# Editing a nanobody against signal peptidase I

The target was signal peptidase I from Brevundimonas, a member of the enzyme family that cuts signal peptides from exported proteins. The sequence used may represent just one domain of it.

Target sequence: MSSNPQRSWRKVGAAAIVLVAALTLKTGQEVLTRYRVGFNETDSLGNWGYIVDTQKRQPARGNLVAFVVPDNEYYPAGSSFVKRVAGVPGDVIEHREDQVYVAGSPVGQMKSHDRSGRPVEPGPVGVIPTGKIYVAGDHKDSLDSRYAVIGLVDSRRIIGIGEPIL

The site on the target combined hydrophobic strand residues (Val37, Val52, Ala66, Val68 and Ile159), a loop carrying Ala77 and Gly78, and four arginines: Arg36 in a strand, Arg57 in a loop, and Arg156 and Arg157 in a helix. The binder was a nanobody of 119 residues, numbered here sequentially along the chain rather than by an antibody scheme.

Starting design: EVQLLESGGGLVQPGGSLRLSCAASGRISDPPLMAWFRQAPGKERELVSEIFSDGSTDYADSVKGRFTISRDNSKNTLYLQMNSLKPEDTAVYYCNAVYTGLFGFNSYWGQGTLVTVSS

Computed backbone of the complex, before any changes:
Amino acid sequence: MSSNPQRSWRKVGAAAIVLVAALTLKTGQEVLTRYRVGFNETDSLGNWGYIVDTQKRQPARGNLVAFVVPDNEYYPAGSSFVKRVAGVPGDVIEHREDQVYVAGSPVGQMKSHDRSGRPVEPGPVGVIPTGKIYVAGDHKDSLDSRYAVIGLVDSRRIIGIGEPIL
Amino acid sequence: EVQLLESGGGLVQPGGSLRLSCAASGRISDPPLMAWFRQAPGKERELVSEIFSDGSTDYADSVKGRFTISRDNSKNTLYLQMNSLKPEDTAVYYCNAVYTGLFGFNSYWGQGTLVTVSS
């Protein structure tokens, strides 16, 4: 009989705790490397927050999508946006005066000038081609596909598919 | 934290070639997008080339056919092969990568490497 059975059980318990902690840390790290959580601090989207799955890159209409913004004069190069997918390949973009429709559904109005009073070019119309999506934010000041500087987003720029939370 | 370090810049005659390298260090997953930018004296920074996670590439019109972007994921290194260099290619060249960070998406930049194309 072991002369110290409680010491033997403490070693087994300590090993089990270490194993559980290691598995917990590994699982947590895998979740953190795959998923990203963001909070909506500016009301640009209608939700308090969103979670992005960085292993999914195939957008569907209504998804949130995280993407690297094309080089432009408004945001630093390498910036990323999260916007709602308003249109996918095959959908039709229409402008009725300053109002945008995609697949027959209203997306929002276009502004004619930016915050500094410079004219902005309207975004594209017509059928969304393969490899492109149309994105929009919920806020009236959202910089998105309604403007030529963003335009249709190349699906290769997608870094994750988001779902709203809260 | 990710650090990006460019190298390979220098002085070259018109028509010459250079290969720029950008080594990434730190804990890194494969980035969805890496790019080269350049900034000539007195000008705004401009995009030169991008390489996407699927290996496809894009180039600015001014460099198409002369420059080739590539990367070696085993070495976490981005390259820019610059051929048929012209004086207008003179600029500081910057490496850019977008990575998923702990609480979001982060854009990382190198400090730049100078390329001078002159007789």

At the start, the nanobody's CDR1 loop touched the target's Val68 and Ile159, while CDR2 faced Arg57, Arg156 and Arg157. CDR3 lay against the target's Arg36 and nearby strands, and framework residues reached its Asp71 and Ala77.

Every structure and binding outcome here is a computer prediction, with nothing measured. A script chose the nanobody edits, and each variant was built on and compared with the best design so far, called the baseline.

1. The variant changed proline 32 to glutamate and leucine 33 to tyrosine in CDR1, aspartate 58 to valine in CDR2, and threonine 100 to tyrosine in CDR3. Predicted affinity fell sharply. Pro32 and Leu33 had rested on the target's Ile159 and Val68, Asp58 had formed a salt bridge with its Arg156, and Thr100 had hydrogen-bonded to its Arg36. No reliable complex emerged, so the new contacts are unknown. Putting a charge beside a hydrophobic patch and removing a salt bridge were both plausible costs.

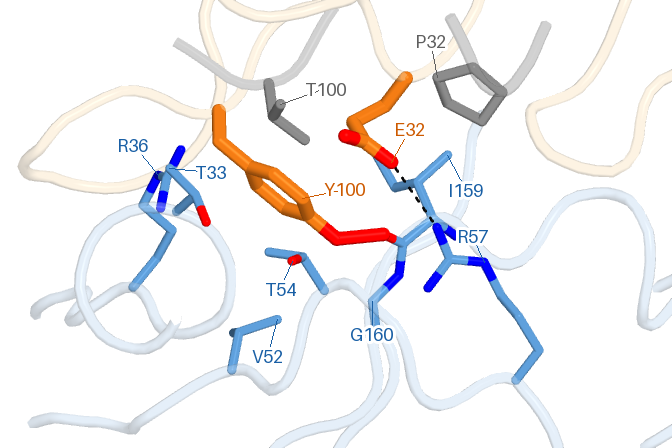
Threonine 100 to tyrosine and proline 32 to glutamate near the target's Arg36, Arg57 and Ile159, with old side chains gray, new ones orange and target residues blue. Dashes in these pictures mark polar contacts in a single prediction; the text follows the consensus of the predictions, so the two can differ.

2. Changing leucine 33 to alanine and, in CDR3, serine 107 to arginine gave a variant predicted to bind far worse. Its position on the target was uncertain. Alanine may have been too short to replace the leucine's contact with the target's Val68, and arginine may have been awkward where the small serine had nestled against the target's Gly78.

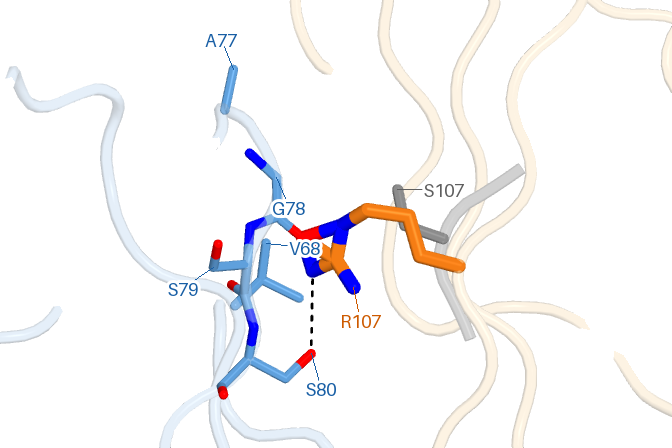
Serine 107 to arginine, with the target's Ala77, Gly78 and Ser79.

3. Three edits in CDR1, aspartate 30 to arginine, proline 32 to phenylalanine and leucine 33 to methionine, came with glycine 101 to glutamate in CDR3. The predicted effect was positive. Where proline had touched only the target's Ile159, Phe32 also reached Val68, Arg157 and Ile158. Met33 kept the contact with the target's Val68, Glu101 kept the backbone hydrogen bond to its Arg36, and position 30 had no stable partner before or after. Elsewhere, the nanobody's Leu102 and Phe103 engaged the target's Val37, and framework Phe37 met the target's Asp71. Broader coverage by the aromatic ring is an attractive explanation, though no edit was tested alone. This variant became the baseline.

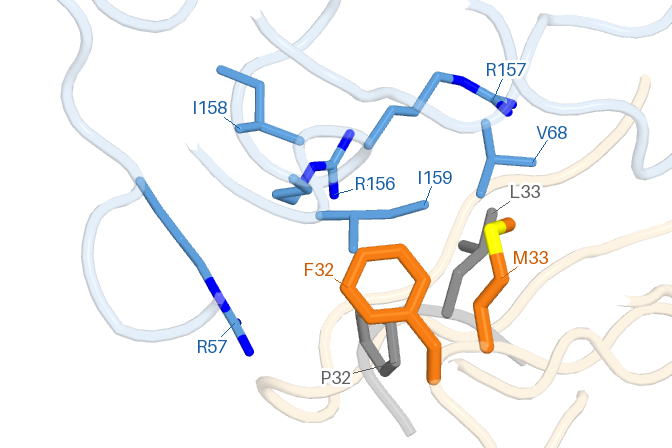
Proline 32 to phenylalanine and leucine 33 to methionine, with the target's Val68, Arg157, Ile158 and Ile159.

4. With methionine 34 to serine in CDR1 and serine 53 to aspartate in CDR2, predicted affinity rose. In the baseline, Ser53 had only grazed the target's Arg57. Asp53 formed a salt bridge with it, and the nanobody's Phe32 now leaned on that arginine too. Position 34 made no lasting target contact in either form. The new charge pair was the likelier cause, although an indirect effect of Ser34 cannot be excluded. Both edits were carried into the new baseline.

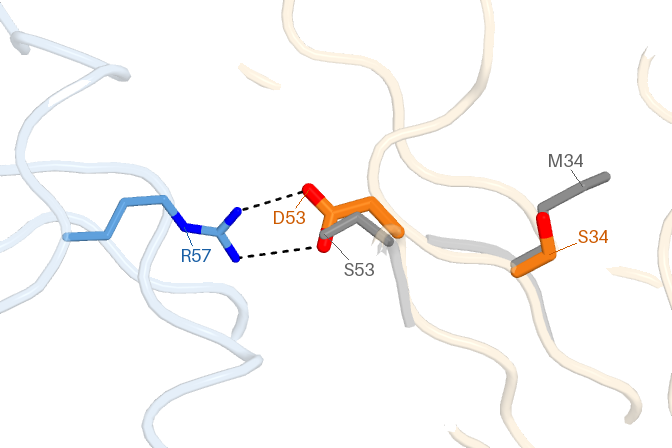
Serine 53 to aspartate and methionine 34 to serine, with the target's Arg57.

5. This variant paired phenylalanine 32 to tyrosine with phenylalanine 52 to aspartate in CDR2. It was predicted to bind much worse, and no dependable binding arrangement was found. Phe52 had lain against the target's Arg156. An aspartate might seem a natural partner for arginine, but it gives up the broad face a ring offers. Tyrosine also brought a polar hydroxyl to the largely hydrophobic patch under Phe32.

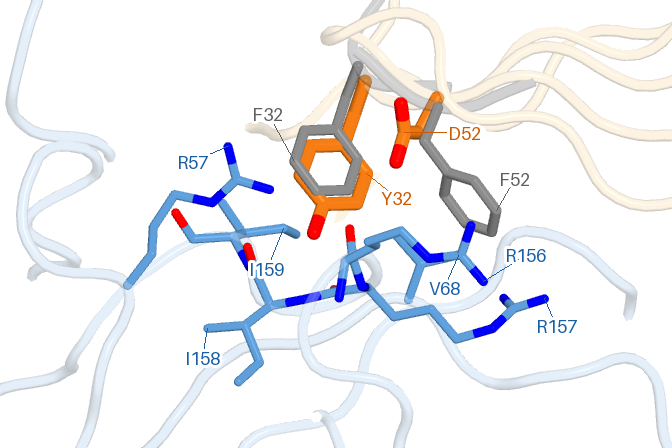
Phenylalanine 32 to tyrosine and phenylalanine 52 to aspartate, laid onto the earlier design's pose, with the target's Val68, Arg156 and Ile159.

6. Aspartate 58 to tyrosine was combined with leucine 102 to glutamate in CDR3. The predicted effect was strongly negative, and the complex could not be modelled with confidence. Tyrosine could not replace Asp58's salt bridge to the target's Arg156, which may have been worth more than relief from the like charge of the target's nearby Asp154. Leu102 had bonded to the target's Val37 through its backbone, which glutamate could in principle also do.

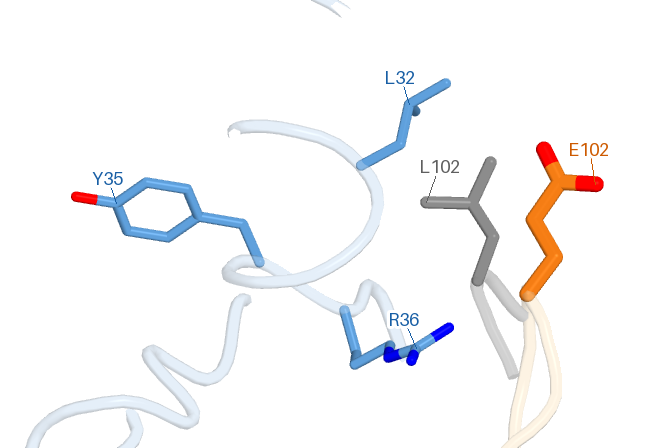
Leucine 102 to glutamate, with the target's Leu32, Tyr35 and Arg36.

7. The edits were phenylalanine 52 to valine and, in CDR3, phenylalanine 105 to tyrosine. Predicted affinity decreased steeply, leaving no trustworthy structure to inspect. Valine offered the target's Arg156 less surface than the ring had. Phe105 had sat among the target's Arg36, Val52, Ala66, Ser80 and Ile159, a mostly nonpolar pocket where an added hydroxyl may have lacked room or a partner.

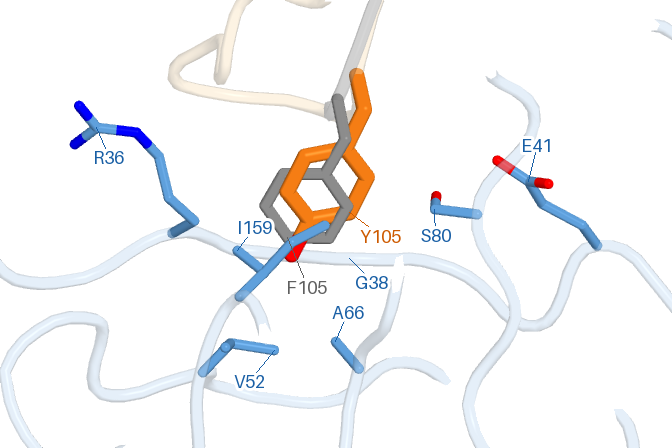
Phenylalanine 105 to tyrosine, with the target's Arg36, Val52, Ala66, Ser80 and Ile159.

8. Glutamate 50 to alanine in CDR2, together with phenylalanine 105 to tyrosine, was predicted to bind far worse. Ala50 lost the salt bridge to the target's Arg157. Tyr105 still touched the target's Ser80 and Ile159, but no longer Arg36, Val52 or Ala66. The nanobody's Ser56 also lost its hydrogen bond to the target's Arg156. New bonds from the nanobody's Thr57 to that arginine and from Thr100 to the target's Arg36 apparently did not compensate.

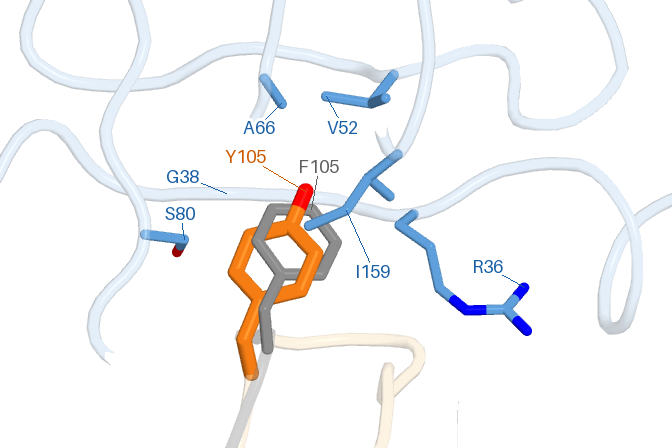
Phenylalanine 105 to tyrosine, shown with the target's Val52, Ala66, Ser80 and Ile159.

9. Phenylalanine 32 to tryptophan and serine 56 to tyrosine in CDR2 were joined by phenylalanine 103 to valine and glycine 104 to isoleucine in CDR3. Predicted affinity dropped a long way, and the nanobody found no convincing placement. Ser56 had hydrogen-bonded to the target's Arg156, Phe103 had covered its Val37, and Gly104 had paired with that valine's backbone. Three positions grew bulkier, so crowding was possible, and isoleucine may also have restricted a backbone shape that glycine allowed.

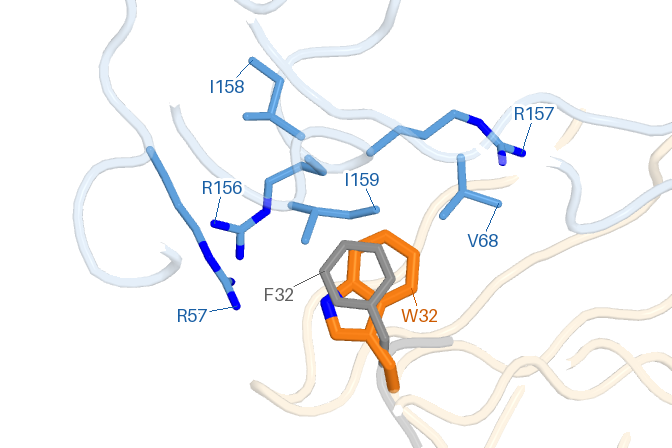
Phenylalanine 32 to tryptophan, with the target's Arg57, Val68, Arg157, Ile158 and Ile159.

10. For phenylalanine 52 to aspartate with serine 56 to isoleucine, the predicted effect was heavily negative. The binding geometry was left unresolved. Both original residues had held the target's Arg156, one with a ring and one with a hydrogen bond. Removing them together probably took away more support than a new negative charge could supply.

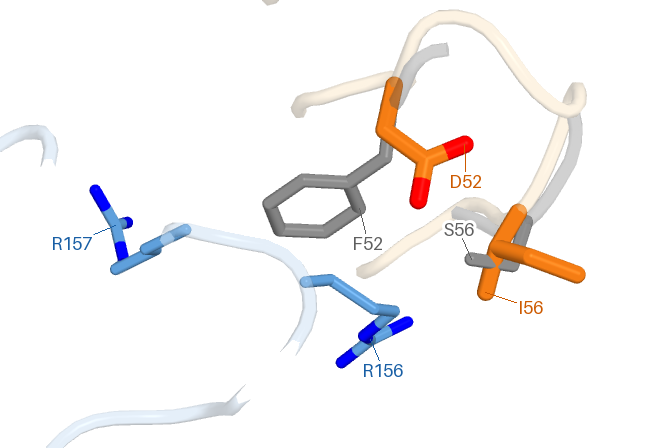
Phenylalanine 52 to aspartate and serine 56 to isoleucine, laid onto the earlier design's pose, with the target's Arg156 and Arg157.

11. Within CDR2, the variant changed aspartate 54 to phenylalanine and serine 56 to threonine. It was predicted to bind much worse. Asp54 had only brushed the target's Arg156, and Phe54 settled against the target's Arg57 instead. Thr56 retained a hydroxyl, yet lost the serine's hydrogen bond and hardly reached Arg156. That lost bond, or the loss of a negative charge near several arginines, may have outweighed the added packing.

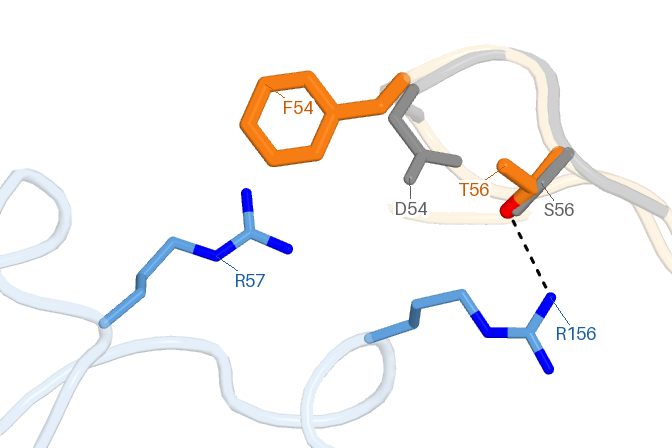
Serine 56 to threonine and aspartate 54 to phenylalanine, with the target's Arg57 and Arg156.

12. When aspartate 53 to glutamine was combined with serine 107 to glutamine, predicted affinity decreased. Gln53 made a neutral hydrogen bond to the target's Arg57 in place of the salt bridge, and the nanobody's Phe32 lost touch with that arginine. Gln107 stayed against the target's Gly78 and added a bond to the backbone of its Ala77. Read alongside variant 4, this suggested that the charge at position 53 mattered.

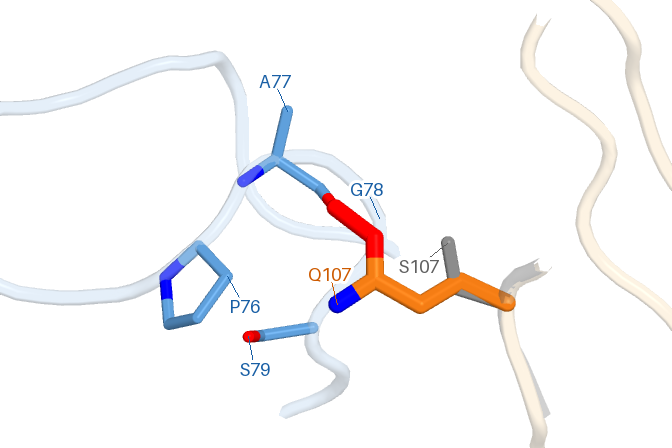
Serine 107 to glutamine, with the target's Pro76, Ala77, Gly78 and Ser79.

13. Phenylalanine 32 to tyrosine came with threonine 100 to glutamate. Predicted affinity fell markedly. Tyr32 kept the target's Val68 and hydrogen-bonded to the backbone of Ile158, but gave up the rest of the phenylalanine's packing. Glu100 gained a salt bridge with the target's Arg36, while the backbone bonds from nanobody positions 100 and 101 to that residue disappeared. The nanobody's Phe37 and Val98 lost the target's Ala77 and Val68, respectively, and its Glu44 came near the target's like-charged Glu73. The new polar contacts seem to have come at the expense of the overall fit.

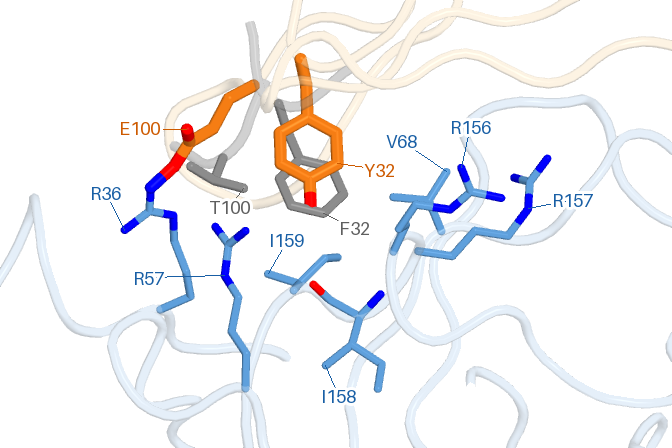
Phenylalanine 32 to tyrosine and threonine 100 to glutamate, with the target's Arg36, Val68 and Ile158.

14. The variant with phenylalanine 32 to histidine and serine 107 to glycine was predicted to bind worse. His32 hydrogen-bonded to the target's Arg57 and to the backbones of Arg157 and Ile158, but of the former packing only Ile159 remained. Gly107, lacking a side chain, scarcely met the target's Gly78. The extra hydrogen bonds apparently did not repay the surface contact lost at the two positions.

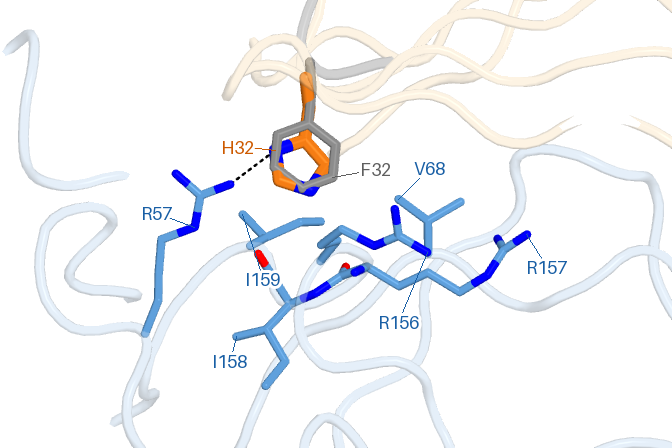
Phenylalanine 32 to histidine, with the target's Arg57, Arg157, Ile158 and Ile159.

15. The edits were phenylalanine 32 to isoleucine, aspartate 53 to tyrosine, phenylalanine 105 to threonine and serine 107 to threonine. Their predicted effect was large and negative. Ile32 reached only the target's Ile159, and Tyr53 lost the salt bridge to its Arg57. Thr105 and Thr107 traded their predecessors' packing for hydrogen bonds to the target backbone at Gly78 and Ala77, respectively. Despite a few gains, such as the nanobody's Met33 touching the target's Arg157, losing two rings and a charge pair was probably too much.

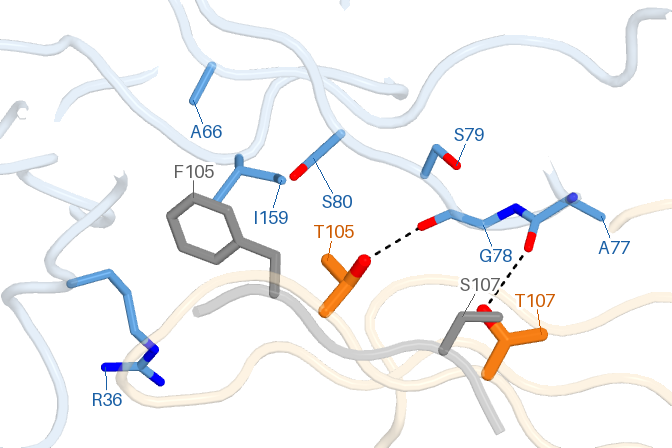
Phenylalanine 105 to threonine and serine 107 to threonine, with the target's Ala66, Ala77, Gly78 and Ile159.

16. This variant changed phenylalanine 32 to methionine, phenylalanine 52 to isoleucine, threonine 57 to histidine in CDR2, and serine 107 to tyrosine. Predicted affinity decreased greatly, with no credible docked structure. The nanobody's Thr57 had been marginal to the interface, whereas the two rings had covered the target's Ile159 patch and Arg156. Their removal, or the added bulk beside the target's Gly78, could have been responsible.

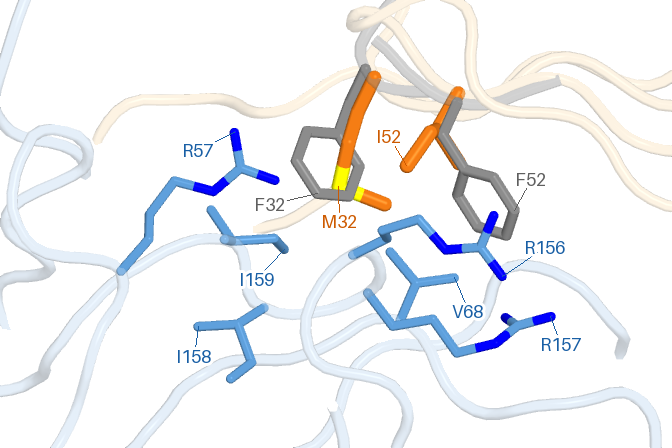
Phenylalanine 32 to methionine and phenylalanine 52 to isoleucine, laid onto the earlier design's pose, with the target's Val68, Arg156 and Ile159.

17. Phenylalanine 32 to tyrosine, paired with phenylalanine 52 to leucine, was predicted to bind far worse. The model of the complex was too uncertain to give contacts. Leucine preserved hydrophobic character but not the flat face that had met the target's Arg156. Tyr32 had already shown reduced packing in variant 13, so either edit may have contributed.

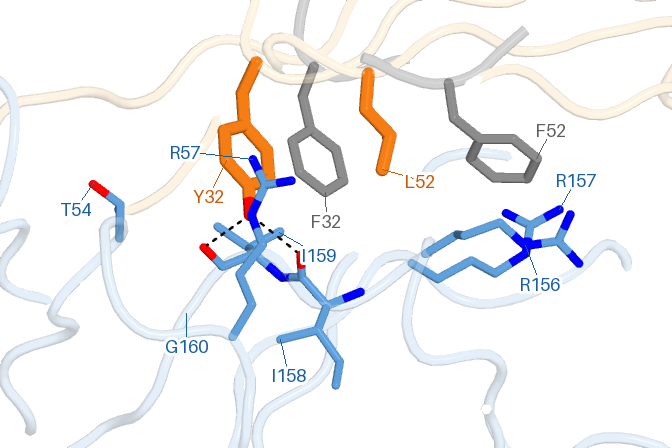
Phenylalanine 32 to tyrosine and phenylalanine 52 to leucine, with the target's Arg156, Arg157 and Ile159.

18. Phenylalanine 32 to methionine and phenylalanine 52 to tyrosine were combined with phenylalanine 105 to tyrosine and serine 107 to asparagine. Predicted affinity fell steeply. Met32 kept all its target partners except Arg57, Tyr52 still lay on the target's Arg156, and Asn107 added a bond to the backbone of its Ala77. Tyr105, however, held no persistent contact, and the nanobody's Phe37 and Val98 lost contacts with the target's Asp71, Ala77 and Gly78. As in variant 8, a poor fit of tyrosine in the pocket was a likely contributor.

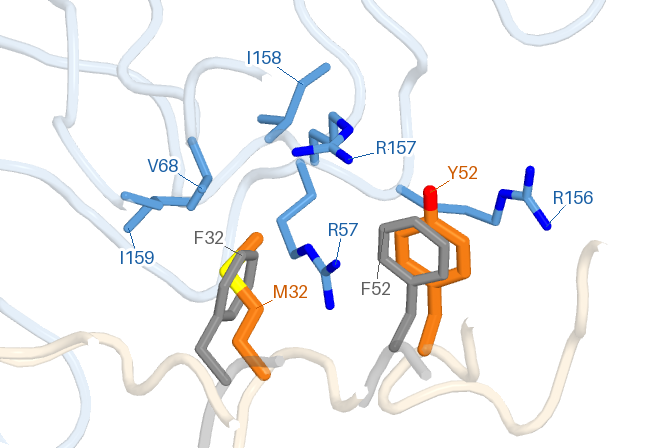
Phenylalanine 32 to methionine and phenylalanine 52 to tyrosine, with the target's Val68, Arg156, Arg157 and Ile159.

The best design was variant 4, which had a confidently modelled interface and was predicted to bind far better than the start. It carried six edits: aspartate 30 to arginine, proline 32 to phenylalanine, leucine 33 to methionine, methionine 34 to serine, serine 53 to aspartate and glycine 101 to glutamate.

Final design: EVQLLESGGGLVQPGGSLRLSCAASGRISRPFMSAWFRQAPGKERELVSEIFDDGSTDYADSVKGRFTISRDNSKNTLYLQMNSLKPEDTAVYYCNAVYTELFGFNSYWGQGTLVTVSS

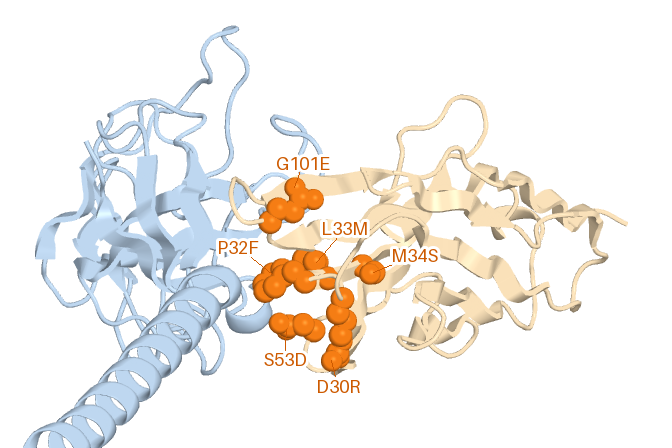
The whole final complex, with the target pale blue, the binder pale orange and side chains that differ from the start as orange spheres.

Because edits always came in groups, the preference at any single position is an inference. The predictions favor three phenylalanines on the nanobody: Phe32 across the target's Val68, Ile158 and Ile159, Phe52 against its Arg156, and Phe105 in the pocket by its Val52 and Ala66. They also favor acidic side chains at nanobody positions 50, 53 and 58, paired with the target's Arg157, Arg57 and Arg156, respectively, and a small serine at 56 to hydrogen-bond to Arg156.

Around those anchors, the favored design kept nanobody residues 100 to 104 along the target's Arg36 and Val37, held largely by backbone bonds. Its Met33 and Val98 covered the target's Val68, while Ser107 and framework Phe37 and Trp109 met the target's Ala77 and Gly78 loop. The predictions argue against replacing the three phenylalanines, even with tyrosine, against removing the salt bridges, and against enlarging Ser56. Above all, they disfavor gaining a hydrogen bond or charge pair at the cost of close packing.